A two-helix minibinder for a Clostridium head-tail adaptor protein

The target was a head-tail adaptor protein from Clostridium, possibly a single domain of it. Proteins of this family help join the head of a phage to its tail.

Target sequence: MYRDIMTLIAVSNDGKDPDGYPQEAEHSTEVYADKQSVKRSEFYASMQSGVNAVTVFKTRVEDFEYASYTAVNGAVYEPTRVLHQGRKYQIQRTYVNPKDSDQIELTCSDLGVVQSG

The binder was a 65-residue minibinder whose two main helices are called helix 1 and helix 2 below.

Starting sequence: NLMPRLLKRQHLRNLERNIRNAEIAIRAALKATKGKSKKTREAAVAFPVKQYRRFKRLYKRVLAQ

A model of the two together, with the target as the first chain:
């Protein structure tokens, strides 16, 4: 049972700025989620690999799938970012436990300050 | 839980776009492989057909919520 929400963000390259130049486009979908803390050992291991894993989110696999964006050329962009309580995260790893296969775990690192543009 | 019901319209609109774009990709792949063998044409559409079926199924589930 999920007790929180998060915004899943798929990022595509089919956007244009006002001058017609390529620009990334964000496609946001709110989904039900649970936030989990990162264990101290996982934090230190992620720093050794150059990845600062901050937070793990869980959601339904089906919700993760419908948050994908399909462009007109048929390219499918899965979510790569999370917005939760005003903080933006990069999804570094996804995991589906075979024994609990309707859930997906998103191991995320903090992207820092929430900025537009 | 109340949050999925509050988001239903947004989720349906996202899925409708994905279904439509998968259909466009299927038609484009069939046009690009006109005159090729059945096996070649089936391979060319396999991915967007898989996506179309997945999103249609999920669309029906969201409608039923």

How this starting design sat on the target was unclear: the modelled complex was too uncertain to assign any of its side chains a dependable contact. Every pose and every effect on binding described here was computed by a structure prediction model, and none was tested in a laboratory. In each trial, one or two edits were made to the template, meaning the best design so far, and the result was compared with it.

1. Trial 1 was N18Y, in helix 1. It replaced a small polar amide with a large aromatic ring carrying a hydroxyl. What N18 touched in the template could not be said with confidence. According to the prediction, N18Y made the binder worse at holding the target, so N18 stayed. Y18 had no dependable contacts either. The likely reason is that tyrosine lacks the compact amide, which can both give and accept hydrogen bonds.

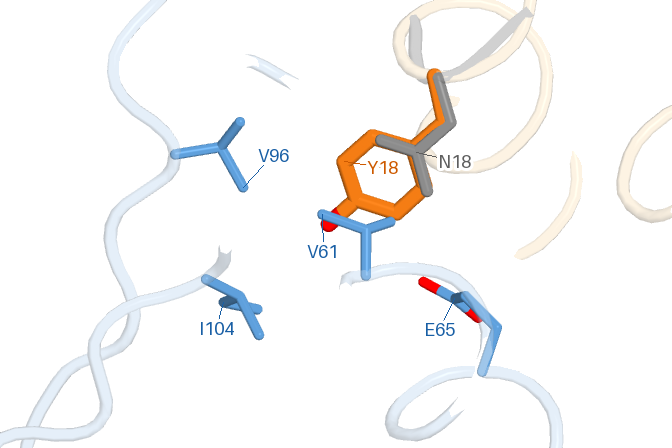
Close-up of N18Y, with the old binder laid onto the new pose: old side chain gray, new one orange, and target residues V61, E65, V96 and I104 blue. Here and below, any dashes link polar atoms that lie close in one sampled model; some don't hold up in repeat predictions, and the text doesn't count them.

2. Trial 2 was A22S, one helical turn further along helix 1. It added a single hydroxyl to a small side chain whose surroundings were still uncertain. A22S vs. the template, predicted binding: a tie. The template kept A22. With no firm pose before or after, the contacts could not explain the result, though the edit was a small one in both size and chemistry.

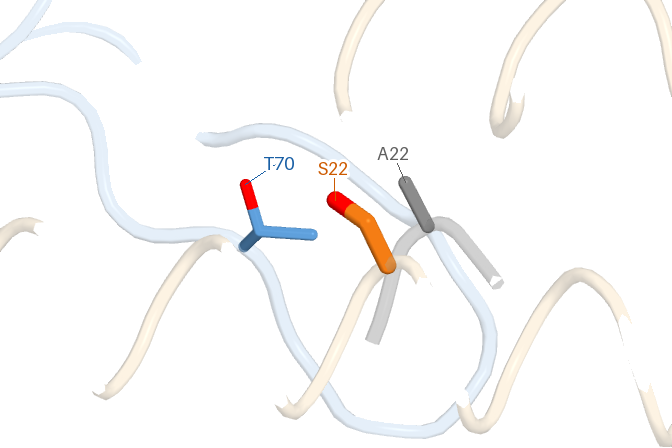
Close-up of A22S, with target residue T70.

3. Trial 3 was R54W, in helix 2. It exchanged a long, positively charged side chain for a bulky, neutral aromatic one. R54 had no dependable contact in the template. What the R54W variant did to predicted binding, relative to the template, was reduce it, and R54 was retained. W54 had no reliable contact. Losing the positive charge may have mattered, since the target carries acidic residues such as E62 and E65.

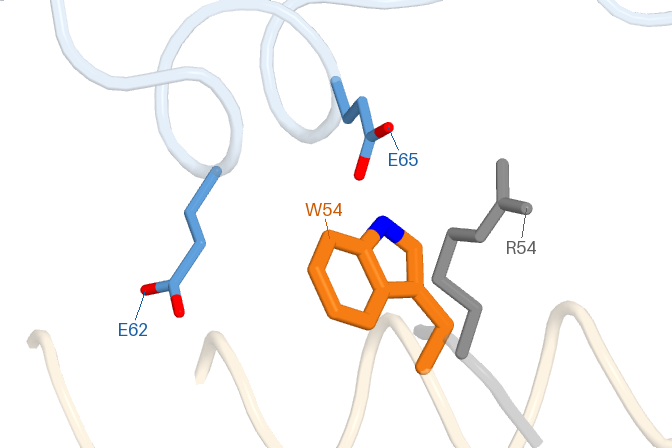
Close-up of R54W, with target residues E62 and E65.

4. Trial 4 was N21V, back in helix 1. A polar amide gave way to a branched hydrocarbon of similar size. Here too, the template offered no trustworthy view of what N21 touched. According to the prediction, N21V made the binder worse at holding the target, and the edit was dropped. V21 gained no dependable contact. Valine's side chain cannot hydrogen-bond, which is the probable cost.

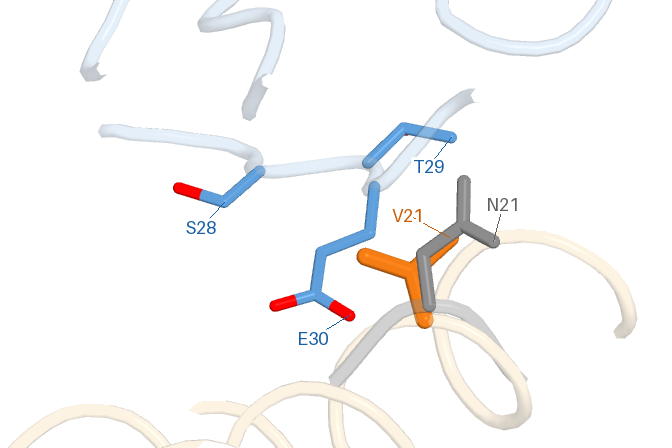
Close-up of N21V, with the old binder laid onto the new pose and target residues S28, T29 and E30.

5. Trial 5 combined R54F and R61L, both in helix 2. Two positive charges were replaced by hydrophobic side chains, at positions with no dependable contacts in the template. R54F with R61L vs. the template, predicted binding: advantage to the template, which was left unchanged. Neither new residue found a reliable contact. The loss of positive charge near an acidic target surface is a plausible cause, but the pair cannot be separated.

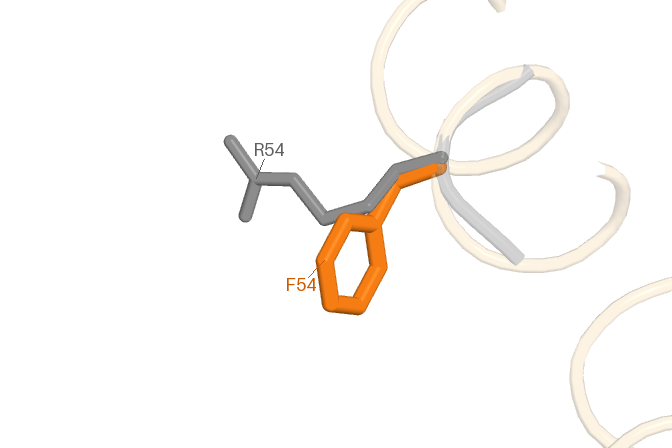
Close-up of R54F, with the old binder laid onto the new pose; no target residue is close enough to be drawn.

6. Trial 6 was L7M, near the start of helix 1. It swapped one hydrophobic side chain for another of similar size but greater flexibility. L7 had no contact that could be trusted. What the L7M variant did to predicted binding, relative to the template, was essentially nothing, and L7 stayed. M7 was no better defined. The close similarity of the two side chains probably accounts for the tie.

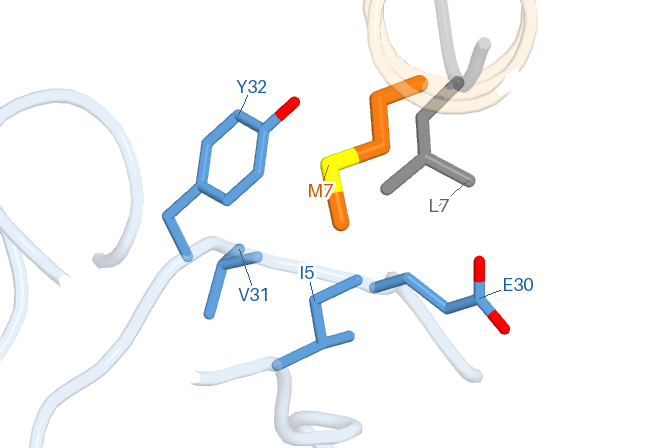
Close-up of L7M, with target residues I5, E30, V31 and Y32.

7. Trial 7 was N18T, a second edit at the position of trial 1. Threonine is about as small as asparagine and still polar, but it has a hydroxyl in place of the amide. N18's own contacts remained unresolved. According to the prediction, N18T made the binder worse at holding the target, and N18 was kept. T18 had no dependable contact. Since a large and a small replacement both lost, the missing amide is a better explanation than size.

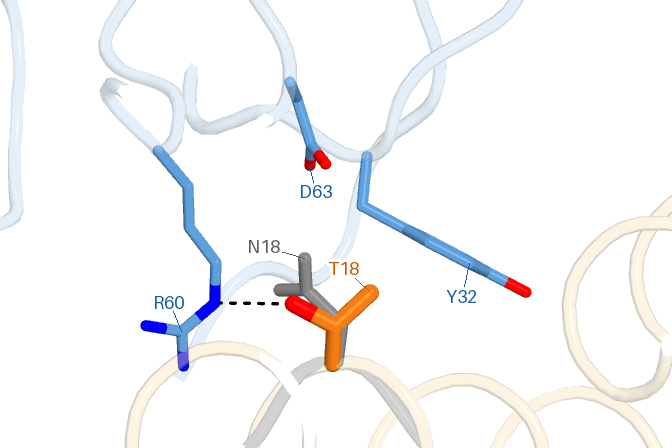
Close-up of N18T, with the old binder laid onto the new pose and target residues Y32, R60 and D63.

8. Trial 8 combined A22L in helix 1 with R54K in helix 2. The first enlarged a small hydrophobic side chain; the second kept the positive charge but changed the group carrying it. Neither old residue had a dependable contact. A22L with R54K vs. the template, predicted binding: advantage to the variant, which became the new template. The pose was now clear enough to read: L22 packed against the target's T70, while K54 made only slight contact with E65. Added hydrophobic surface at 22 may have helped, but this trial alone could not divide the credit.

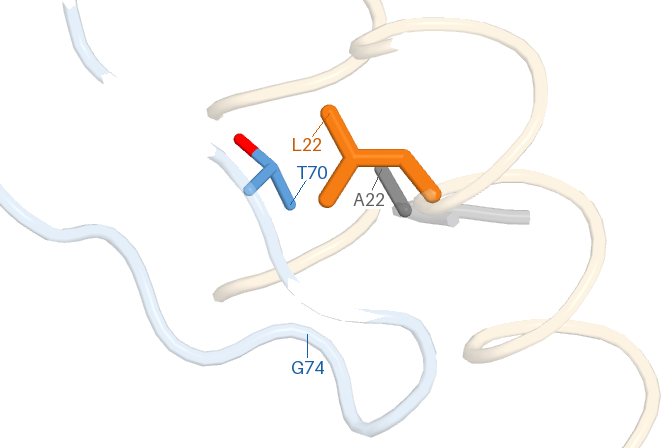
Close-up of A22L, with target residues T70 and G74.

9. Trial 9 was N21L. In the new template, N21 hydrogen-bonded through its side chain to the backbone of the target's T70 and packed against T70, A71 and V72. Leucine is similar in size but purely hydrophobic. What the N21L variant did to predicted binding, relative to the template, was reduce it greatly, so N21 stayed. The confident pose was lost. As with valine in trial 4, the likely fault is that leucine cannot replace the hydrogen bond.

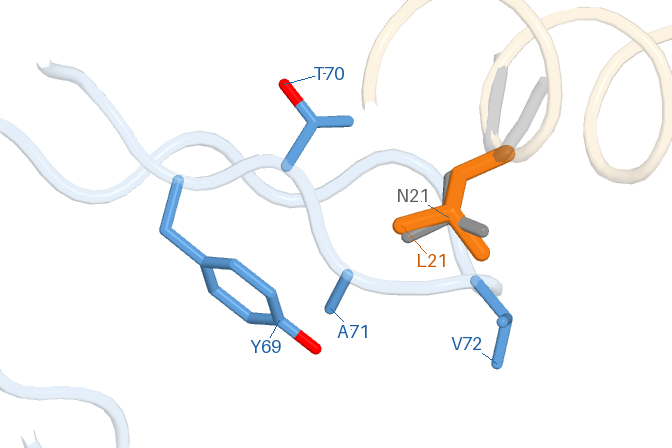
Close-up of N21L, with the variant laid onto the earlier design's pose and target residues Y69, T70, A71 and V72.

10. Trial 10 combined L15E in helix 1 with F47M in helix 2. L15 packed on the target's Y66, and F47 on its V76. The edits put a negative charge at the first position and a flexible, non-aromatic side chain at the second. According to the prediction, L15E with F47M made the binder much worse at holding the target, and both were rejected. Neither new residue had a dependable contact. A charge facing an aromatic ring is a likely problem, but the share due to F47M is unknown.

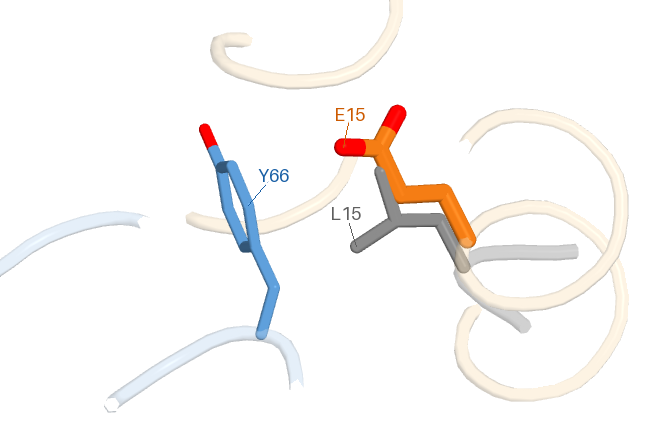
Close-up of L15E, with target residue Y66.

11. Trial 11 was A25F, towards the end of helix 1. A25 lay lightly against the target's V72, N73 and G74, and phenylalanine put a large ring in its place. A25F vs. the template, predicted binding: advantage to the template, so A25 remained. F25 had no dependable contact. There was probably too little room for the added bulk.

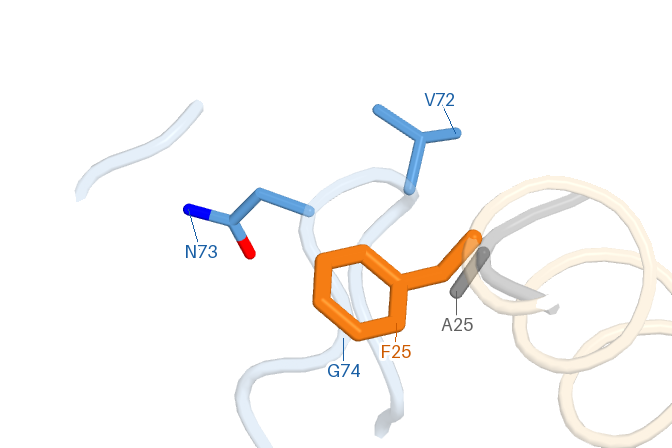
Close-up of A25F, with target residues V72, N73 and G74.

12. Trial 12 was Q51N, in helix 2. Q51 made slight contact with the target's V76, and the edit shortened the side chain while keeping its amide. What the Q51N variant did to predicted binding, relative to the template, was essentially nothing, and Q51 was retained. N51 packed somewhat more closely on V76, and the binder's Q10 now packed on T29. Neither change shifted the ranking, perhaps because the two side chains are so alike.

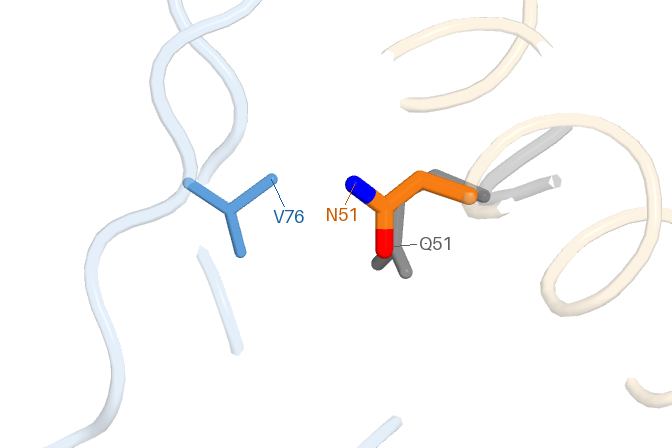
Close-up of Q51N, with target residue V76.

13. Trial 13 combined N21L with A25G, both in helix 1. N21 still held the backbone of T70 and packed on T70, A71 and V72, while A25 rested lightly on V72, N73 and G74. According to the prediction, N21L with A25G made the binder much worse at holding the target, and neither edit was carried forward. The confident pose disappeared. The lost hydrogen bond at 21 may be enough to explain this, as N21L alone had also fared very badly; the effect of glycine cannot be told.

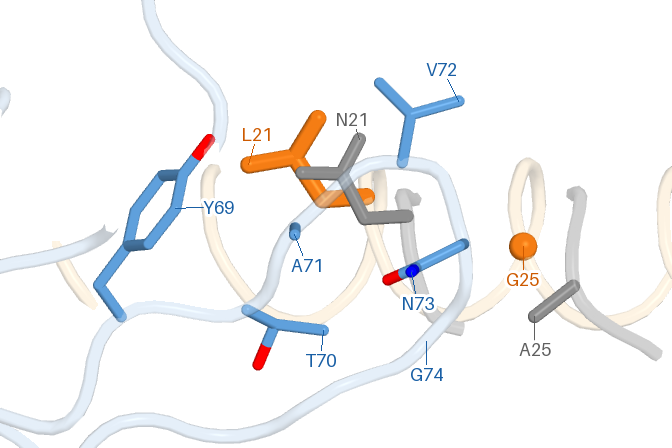
Close-up of N21L and A25G, with target residues Y69, T70, A71, V72, N73 and G74.

14. Trial 14 combined R61E in helix 2 with Q65H at the binder's last residue. R61 formed a salt bridge with the target's E62 and packed on it, whereas Q65 only grazed the target's R60. R61E with Q65H vs. the template, predicted binding: advantage to the template, which stayed in place. Neither new side chain had a dependable contact. E61 would set a negative charge near another one, the likelier source of trouble, though Q65H was not tested alone.

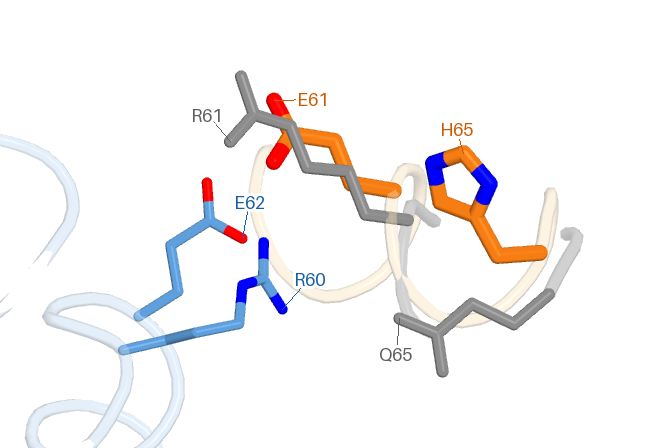
Close-up of R61E and Q65H, with target residues R60 and E62.

15. Trial 15 was L58A, in helix 2. L58 packed on the target's E62 and Y66, and alanine cut that side chain back sharply. What the L58A variant did to predicted binding, relative to the template, was essentially nothing, and L58 was kept. A58 still packed on Y66 but no longer on E62, while Q10 gained packing on T29. That gain may have offset the loss, but the contacts do not settle it.

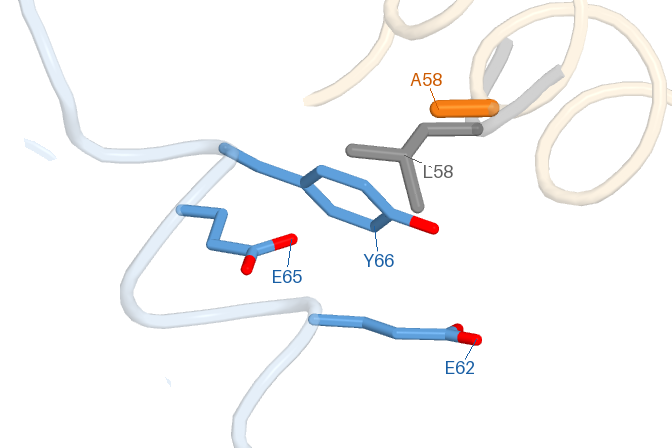
Close-up of L58A, with target residues E62, E65 and Y66.

16. Trial 16 was A25V, a smaller enlargement than phenylalanine at the same position. A25 again touched V72, N73 and G74 only lightly. According to the prediction, A25V made the binder much worse at holding the target, and A25 stayed. V25 had no dependable contact. Crowding fits both enlargements, although it does not explain why the smaller one fared worse.

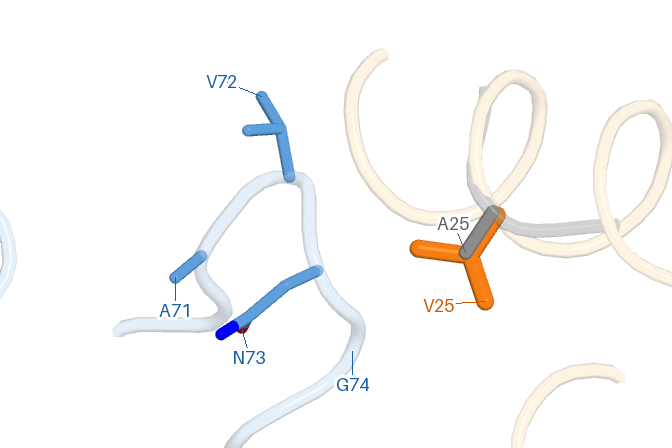
Close-up of A25V, with target residues A71, V72, N73 and G74.

17. Trial 17 was K54R, which restored the starting residue in helix 2. K54 had made only slight contact with the target's E65. K54R vs. the template, predicted binding: advantage to the variant, which became the new template. R54 formed a salt bridge with E65, the probable reason for the gain. Q10 packed on T29 but lost a hydrogen bond to E30. This design differed from the start only by A22L, so that edit accounts for its predicted advantage over the start.

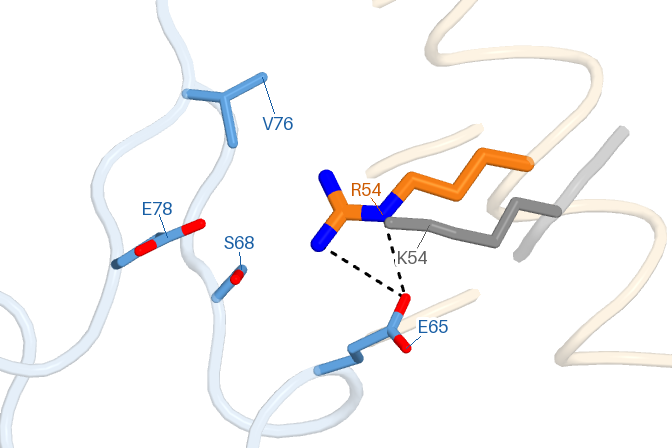
Close-up of K54R, with target residues E65, S68, V76 and E78.

18. Trial 18 was V62L, near the end of helix 2. V62 packed on the target's Y66, and leucine offered a longer hydrophobic side chain. What the V62L variant did to predicted binding, relative to the template, was improve it greatly, and L62 was carried forward. L62 packed on the same Y66. Greater hydrophobic reach may have helped, but the listed contact was unchanged in kind and does not explain so large a gain.

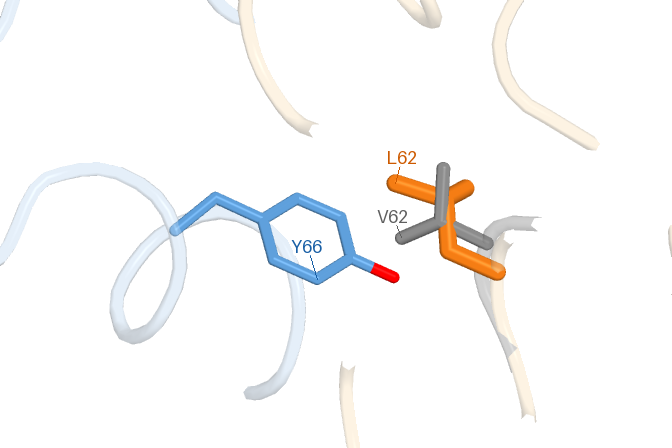
Close-up of V62L, with target residue Y66.

19. Trial 19 was N1S, at the loose start of the chain. N1 had no steady contact with the target, and serine is a smaller polar residue. According to the prediction, N1S made the binder no better or worse at holding the target, so N1 was kept. S1 had no steady contact either, which fits the tie.

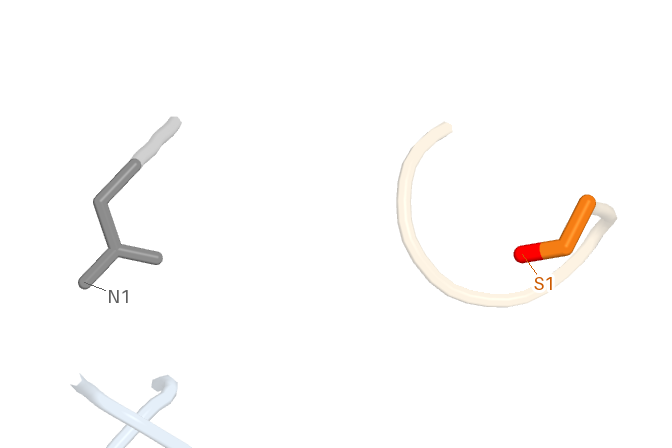
Close-up of N1S, with the old binder laid onto the new pose; no target residue is close enough to be drawn.

The best design overall was the one from trial 18. It differed from the start by A22L and V62L, was predicted to bind far better, and had a confident modelled interface.

Final sequence: NLMPRLLKRQHLRNLERNIRNLEIAIRAALKATKGKSKKTREAAVAFPVKQYRRFKRLYKRLLAQ

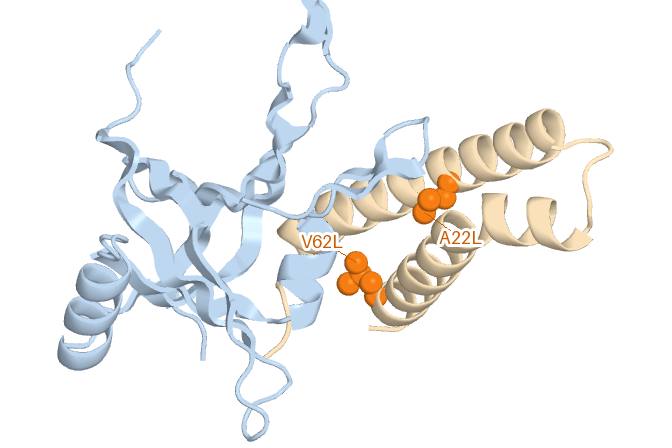
The whole final complex, with the target pale blue, the binder pale orange, and the side chains that differ from the start, L22 and L62, as orange spheres.

What this target wants from a binder, as far as the predictions show, is a polar helix 1 with a few well-placed hydrophobic residues, and a helix 2 that joins hydrophobic packing to positive charge. In helix 1, the predictions favor asparagine at 18 and 21, where the side chains hydrogen-bond to the backbone of the target's S68 and T70; every replacement tried there lost. Position 22 favors leucine, against T70. Position 25 favors a small residue beside N73, and both larger ones lost. L15 packs on Y66, where a negative charge is best avoided, though glutamate was tried only alongside F47M.

In helix 2, position 54 favors arginine, which pairs with E65; lysine ranked lower, and the aromatic replacements also lost. R61 pairs with E62, and losing or reversing its charge was unfavorable, though only in paired edits. Leucine at 62 is favored against Y66. Positions 7, 51 and 58 tolerated the single changes tried, so they look like freer places to vary.